# Fitting a nanobody to a mixed helical surface on a DUF4936 protein

A helix that exposes leucines among polar and basic side chains poses an awkward problem: a binder has to cover the hydrocarbon without leaving the neighbouring polar groups buried and unpaired. The site here, on a DUF4936 family protein from Limnobacter, was such a surface, flanked by a strand and another helical segment.

Target sequence: MNVLYTYYRVPSVHDDWCEKAARLLLSQVLLAGAANTRLYRRIEPGKTYTTWMEMVELPAAADVDRWQQRLDQLASLCFASTAYFPQRIHEVFQACA

Starting nanobody (VHH): QVQLQESGGGLVQAGGSLRLSCAASGTIYRIYSSGWYRQAPGKERELVASIASGGITDYADSVKGRFTISRDNAKNTVYLQMNSLKPEDTAVYYCAVAVLLSPGSPSLTRYWGQGTQVTVSS

In silico complex, binder last:
Amino acid sequence: MNVLYTYYRVPSVHDDWCEKAARLLLSQVLLAGAANTRLYRRIEPGKTYTTWMEMVELPAAADVDRWQQRLDQLASLCFASTAYFPQRIHEVFQACA
Amino acid sequence: QVQLQESGGGLVQAGGSLRLSCAASGTIYRIYSSGWYRQAPGKERELVASIASGGITDYADSVKGRFTISRDNAKNTVYLQMNSLKPEDTAVYYCAVAVLLSPGSPSLTRYWGQGTQVTVSS
């Protein structure tokens, strides 16, 4: 099972709309067939920004590159109404049996 | 904890209209997205339409201009208005939702309906 992690930074004043936009994105990904999704933020005392992380468990035999492209397309739609669209960084992990 | 109740399926002549409804109930903090899928005999299940809570919609090419997805947030209900129905639209239609069950949850949960039959005769 492959897991796609995506993280980005957003000024902390925008945390509420960032969480909403990320959950909208992950809801569309879940309906599109992802096995599971989760949303995290890093604990970083003293920072004026928040680092967010999206976790997407891909379905069996998924094409990782196509899923990354779909995530970025959905992100552009879900974050479009916000004042800030962060640079998204992707990493792929394989679950250990 | 979440149940989906689908209604509105049935038999209709080609060119006719049907409206599907899917009401979500149970302990739900927020519905982020809803969708309709269909599966015809011998075919794979396909997305027909989806709607996100911000109003973003997506449609399969085969139904664009004929089908409209909408929601009533007060009733936790999603609708699929199906106009100009064709025999090719015959399928079992499934409702799906992606919900946040509580504000503290890191994950969304997907639920499926049991399906409702739509049959379009010539």

Every structure was a model, and every effect on binding was predicted from those models rather than measured. Numbering is sequential along each chain, not by an antibody scheme.

Initially, the nanobody's Tyr32 lay across target Arg23, Leu24 and Ser27. Its Ser33 and Ser50 hydrogen-bonded to target Gln28, while its Ala98 and Arg110 covered target Leu31. Each step changed the nanobody and was compared with the reference, the best design up to that point.

## 1. p.Leu100Glu + p.Leu108Trp

This pair was predicted to bind far worse than the start. The two CDR3 leucines had rested on the target helix, Leu100 against Arg23 and Leu108 against Leu26 and Ser27. Glutamate near arginine looked plausible, but the variant could not be placed reliably, leaving the cause unresolved.

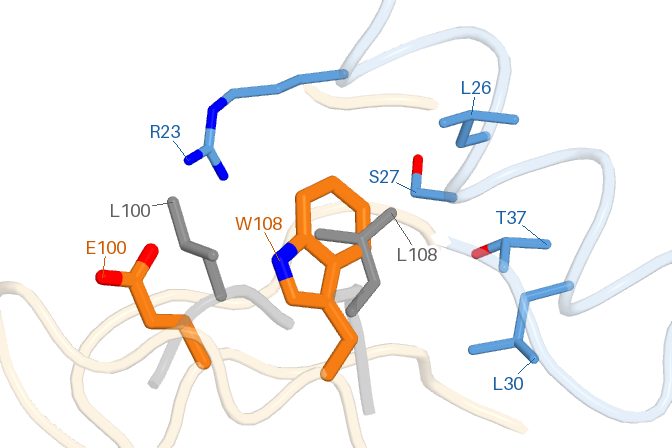
The p.Leu100Glu + p.Leu108Trp changes near target Arg23, Leu26 and Ser27, with old side chains gray, new ones orange and target residues blue. These views use one predicted model apiece and draw its polar contacts as dashes; a bond that most other predictions lack is treated as absent in the text.

## 2. p.Ser50Lys + p.Ser107Thr

Predicted binding was far worse, with no dependable model of the complex. Binder Ser107 had only grazed the target, whereas Ser50 had hydrogen-bonded to target Gln28. A long, charged lysine in place of that short polar contact was the likelier culprit.

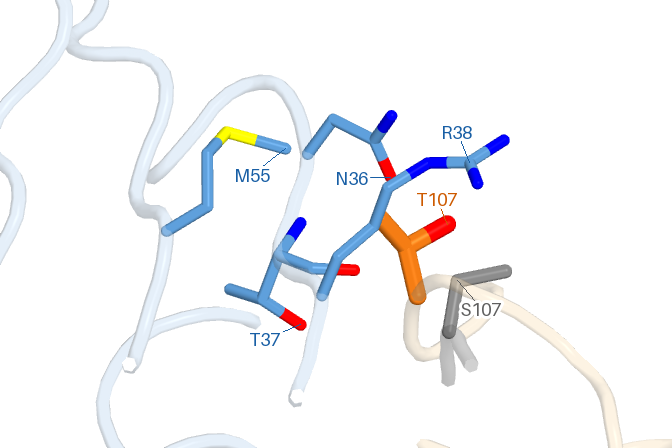
The p.Ser107Thr change beside target Asn36, Thr37 and Arg38, superimposed on the reference pose.

## 3. p.Ser34Trp + p.Leu100Gln

The variant was predicted to bind worse. Tryptophan made little more of target Leu31 than serine had, and glutamine gave up leucine's packing against target Arg23. Binder Arg30 also came near target Lys20, a possible repulsion.

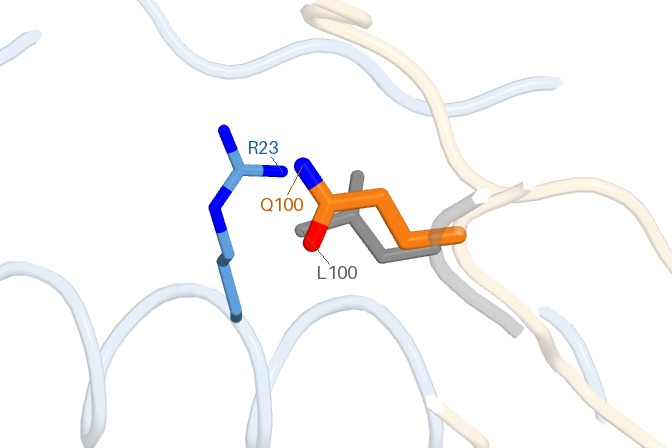
The p.Leu100Gln change next to target Arg23.

## 4. p.Tyr32Trp + p.Pro106Asp

Together these gave far worse predicted binding. Tryptophan kept tyrosine's contacts and reached target Lys20, while aspartate formed a salt bridge with target Arg38. However, the main-chain hydrogen bond between binder Pro106 and target Leu39 disappeared. Losing proline's restraint on the loop may have outweighed the gains, though tryptophan could share the blame.

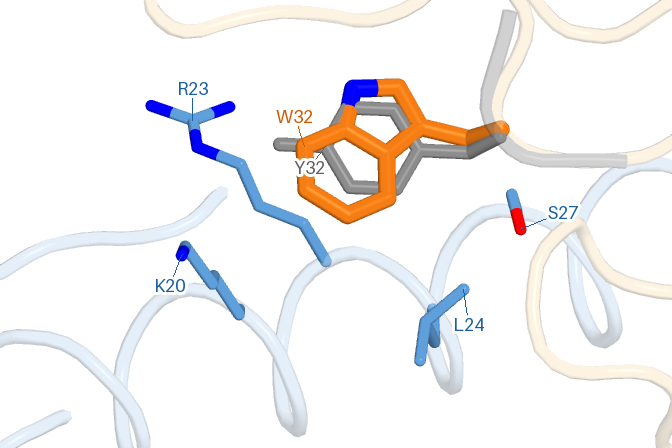
The p.Tyr32Trp change against target Lys20, Arg23, Leu24 and Ser27.

## 5. p.Tyr32Glu + p.Ala52Asn

This combination was predicted to bind better and became the reference. Alanine had simply leaned on target Gln28; asparagine added a hydrogen bond to it and reached target Leu24. Amides can both donate and accept hydrogen bonds, making asparagine a natural partner for glutamine.

Glu32 retained only the packing on target Ser27, although its charge may have suited the basic residues nearby. Binder Leu47, in the framework, also settled onto target Leu31 and Ala32. Neither change could be credited alone.

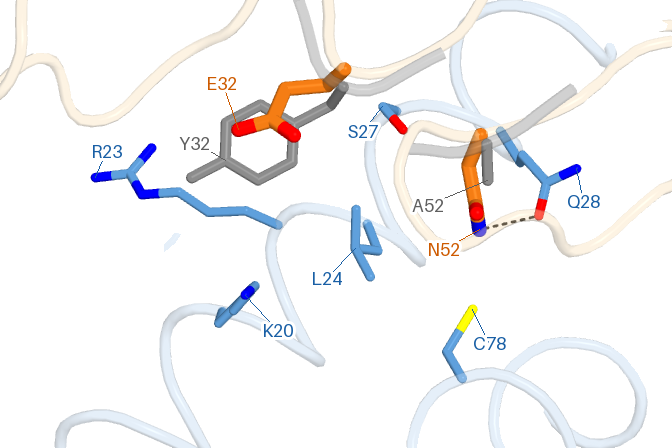
The p.Tyr32Glu + p.Ala52Asn changes along target Arg23, Leu24, Ser27 and Gln28.

## 6. p.Thr57His + p.Asp58Tyr

Binding was predicted to be worse than for the new reference. Position 57 stayed marginal, but binder Asp58 had made a salt bridge with target Arg70 and touched target Leu74. Tyrosine did neither, so the lost charge pair was the simplest explanation.

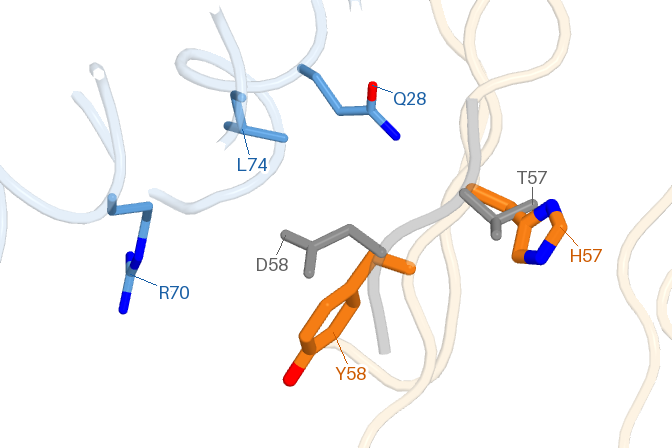
The p.Thr57His + p.Asp58Tyr changes near target Gln28, Arg70 and Leu74.

## 7. p.Ser34Met + p.Arg110Leu

Predicted binding was essentially unchanged, and the reference stood. Methionine only brushed target Leu31. Leucine lost arginine's hydrogen bonds to the backbone of target Leu30 and Ala34 but still covered target Leu30 and Leu31, suggesting that arginine's aliphatic stem did much of its work.

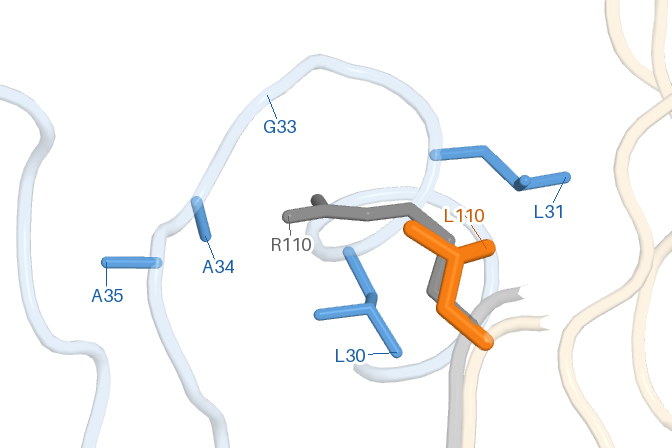
The p.Arg110Leu change beside target Leu30, Leu31 and Ala34.

## 8. p.Pro103Asn + p.Arg110Gly

The resulting design was predicted to bind worse. Neither residue at 103 made lasting contact. Glycine at 110 gave up both packing and hydrogen bonds, and backbone bonds from binder Ser105 and Pro106 went too. Set beside the tolerated leucine, this argued for nonpolar bulk over target Leu30 and Leu31.

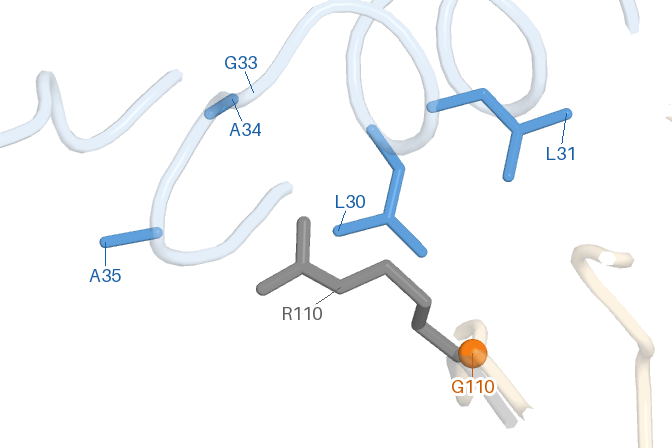
The p.Arg110Gly change beside target Leu30, Leu31 and Ala34.

## 9. p.Ser33Ala + p.Ile56Leu

Here the prediction was for worse binding. Leucine preserved isoleucine's backbone hydrogen bond to target Gln28 and its contact with target Leu77. Alanine, lacking a hydroxyl, lost serine's bond to target Ser27, which seemed the more probable cost.

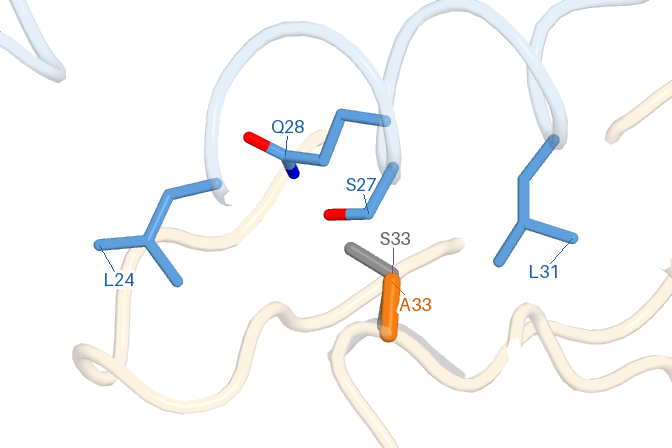
The p.Ser33Ala change facing target Ser27, Gln28 and Leu31.

## 10. p.Ile56Trp + p.Pro103Tyr

With these aromatics, the nanobody was predicted to bind far worse. Tryptophan still met target Leu77 but lost the backbone hydrogen bond to target Gln28, while position 103 remained unengaged. The bulky indole may have displaced CDR2, though the contacts hardly explained so large a drop.

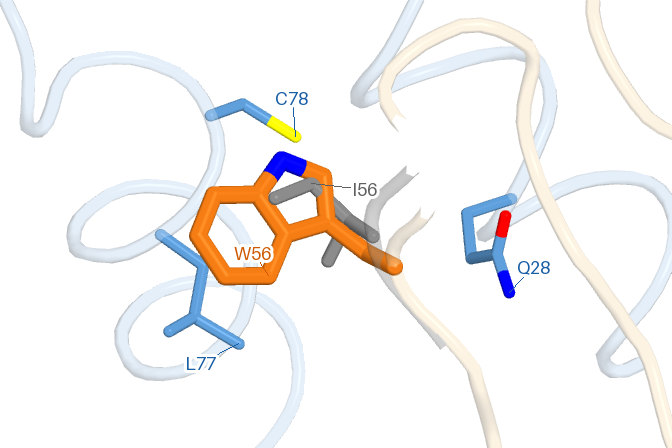
The p.Ile56Trp change near target Gln28, Leu77 and Cys78.

## 11. p.Ser33Ala + p.Asn52Leu

Modelled binding was far worse, and no reliable arrangement emerged. The changes removed polar groups that had bonded to target Ser27 and Gln28. The fall exceeded that in step 9, which shared Ala33, hinting that the binder's Asn52 amide mattered too.

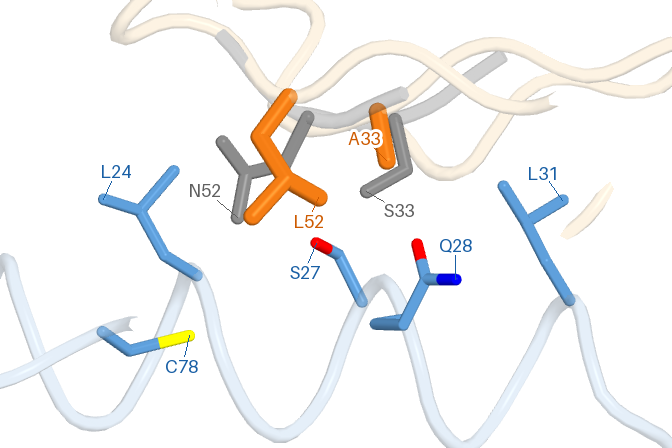
The p.Ser33Ala + p.Asn52Leu changes around target Leu24, Ser27 and Gln28.

## 12. p.Gly54Asn + p.Ala96Val

The pair was predicted to bind better, and both changes were carried forward. Glycine had scarcely reached target Leu24; asparagine lay against it and hydrogen-bonded to target Lys20. Valine's extra methyl groups turned a glancing approach to target Leu31 into proper packing, although binder Ser33 and Leu47 withdrew from that leucine. Both modest enlargements plausibly filled unused space, but their contributions were not separated.

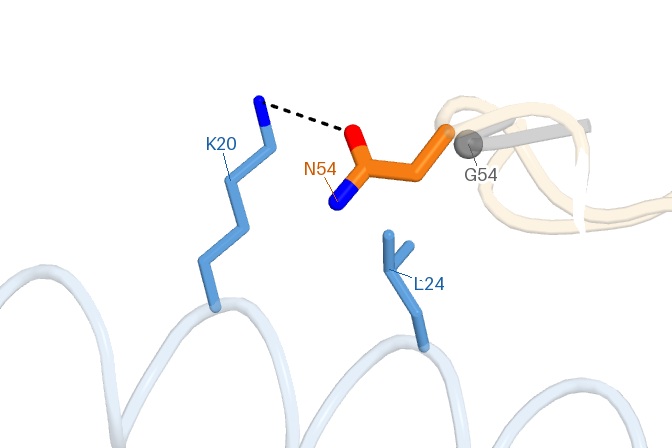
The p.Gly54Asn change beside target Lys20 and Leu24.

## 13. p.Glu32Gly + p.Thr57Val

These changes led to worse predicted binding. In this reference, binder Glu32 rested on target Leu24; glycine traded that for a backbone hydrogen bond to target Ser27. Binder Asn54 also lost its bond to target Lys20, while position 57 stayed peripheral. Removing the acid, or loosening CDR1, could have been responsible.

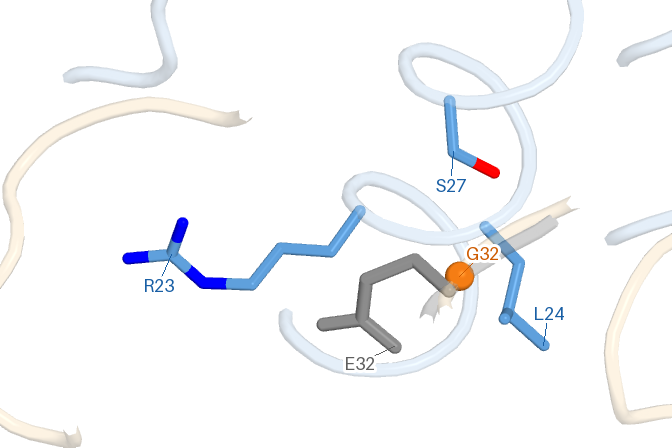
The p.Glu32Gly change near target Arg23, Leu24 and Ser27.

## 14. p.Ser33Phe + p.Asp58Glu

The variant was predicted to bind far worse and had no convincing docked position. Binder Ser33 had bonded to both the side chain and backbone of target Ser27, a close fit unlikely to accommodate a phenyl ring. Glutamate preserved the charge that had paired with target Arg70, but its extra length could also have hurt.

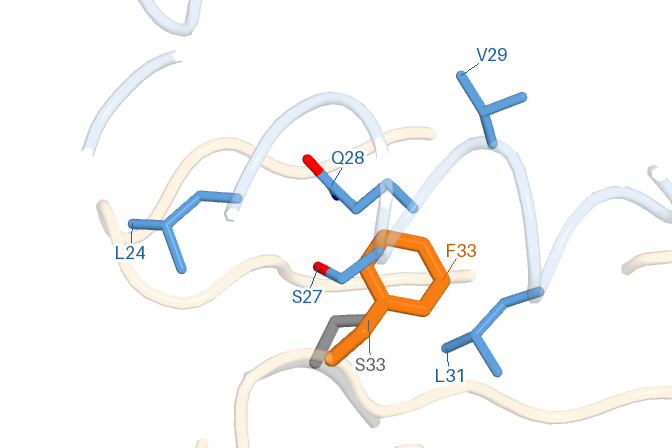
The p.Ser33Phe change by target Ser27, Gln28 and Leu31, superimposed on the reference pose.

## 15. p.Glu32Asp + p.Gly104Tyr

Better binding was predicted, and this design became the reference. Aspartate, one methylene shorter than glutamate, kept the contact with target Leu24 and added packing and a salt bridge with target Arg23. Binder Arg30 also moved against that arginine, a meeting of like charges that the acid may have eased. Tyr104 found no persistent partner, so the salt bridge was the more visible explanation, although an effect on CDR3 shape remained possible.

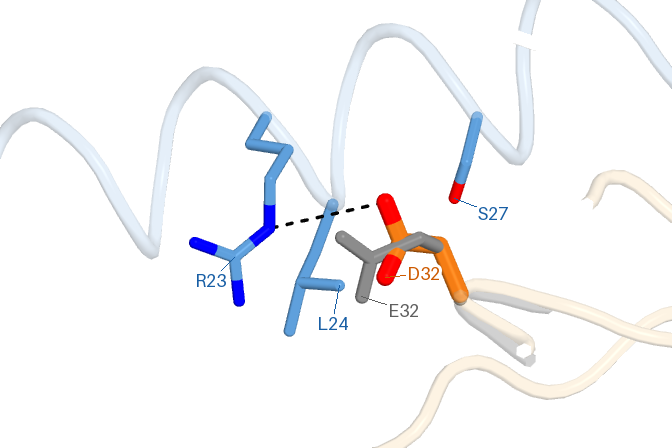
The p.Glu32Asp change near target Arg23, Leu24 and Ser27.

## 16. p.Asp32Thr + p.Ser33Phe

Predicted binding became far worse, and the complex could not be modelled with confidence. The changes removed the acid paired with target Arg23 and the hydroxyl facing target Ser27. Phe33 had now accompanied two such collapses, which cast suspicion on it without isolating it.

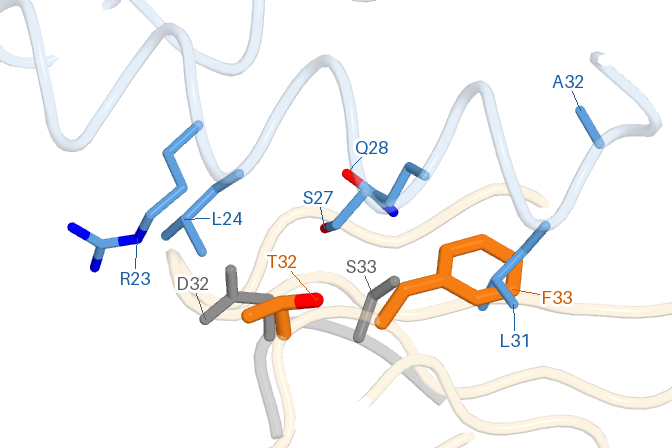
The p.Asp32Thr + p.Ser33Phe changes by target Arg23, Ser27 and Leu31, superimposed on the reference pose.

## 17. p.Gly35Ser + p.Asn54Thr

This variant was predicted to bind far worse, again without a trustworthy pose. Threonine may have been unable to reproduce asparagine's bond to target Lys20. Binder Gly35 had only skimmed target Leu31, but a side chain there could have crowded the nanobody itself. The contacts could not decide between these readings.

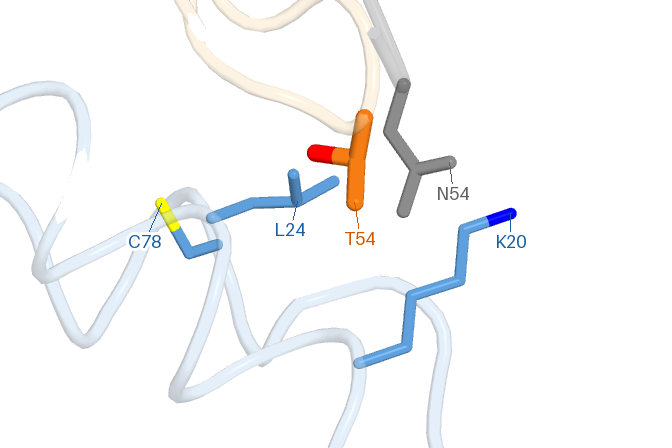
The p.Asn54Thr change near target Lys20 and Leu24, superimposed on the reference pose.

## The final design and what the target favored

The best design came from step 15. It carried p.Tyr32Asp + p.Ala52Asn + p.Gly54Asn + p.Ala96Val + p.Gly104Tyr, had a confidently modelled interface, and was predicted to bind far better than the start.

Final sequence: QVQLQESGGGLVQAGGSLRLSCAASGTIYRIDSSGWYRQAPGKERELVASINSNGITDYADSVKGRFTISRDNAKNTVYLQMNSLKPEDTAVYYCVVAVLLSPYSPSLTRYWGQGTQVTVSS

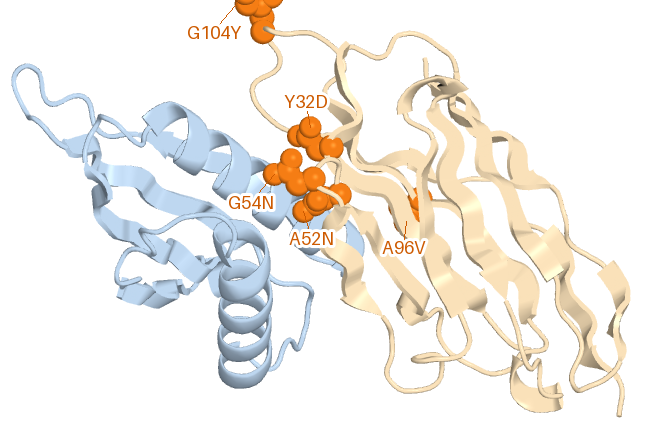
The final complex, with the target pale blue, the binder pale orange and side chains that differ from the start as orange spheres.

The predictions favored compact polar side chains at the centre of the site: binder Ser33 against target Ser27, and binder Ser50 and Asn52 against target Gln28. Around these, they favored partners for the basic residues, with binder Asp32 at target Arg23, Asp58 at target Arg70 and Asn54 at target Lys20.

The nonpolar patches were best served by aliphatic cover: binder Val96 and Ala98 on target Leu31, Ile56 on target Leu77 and Cys78, and arginine or leucine at 110 over target Leu30 and Leu31.

Predicted binding suffered in designs that stripped the central hydrogen-bonding groups, put aromatics at binder positions 33, 56 or 58, made position 100 polar, or cut 32 or 110 back to glycine. Because the changes always came in pairs, these single-position preferences remained inferences.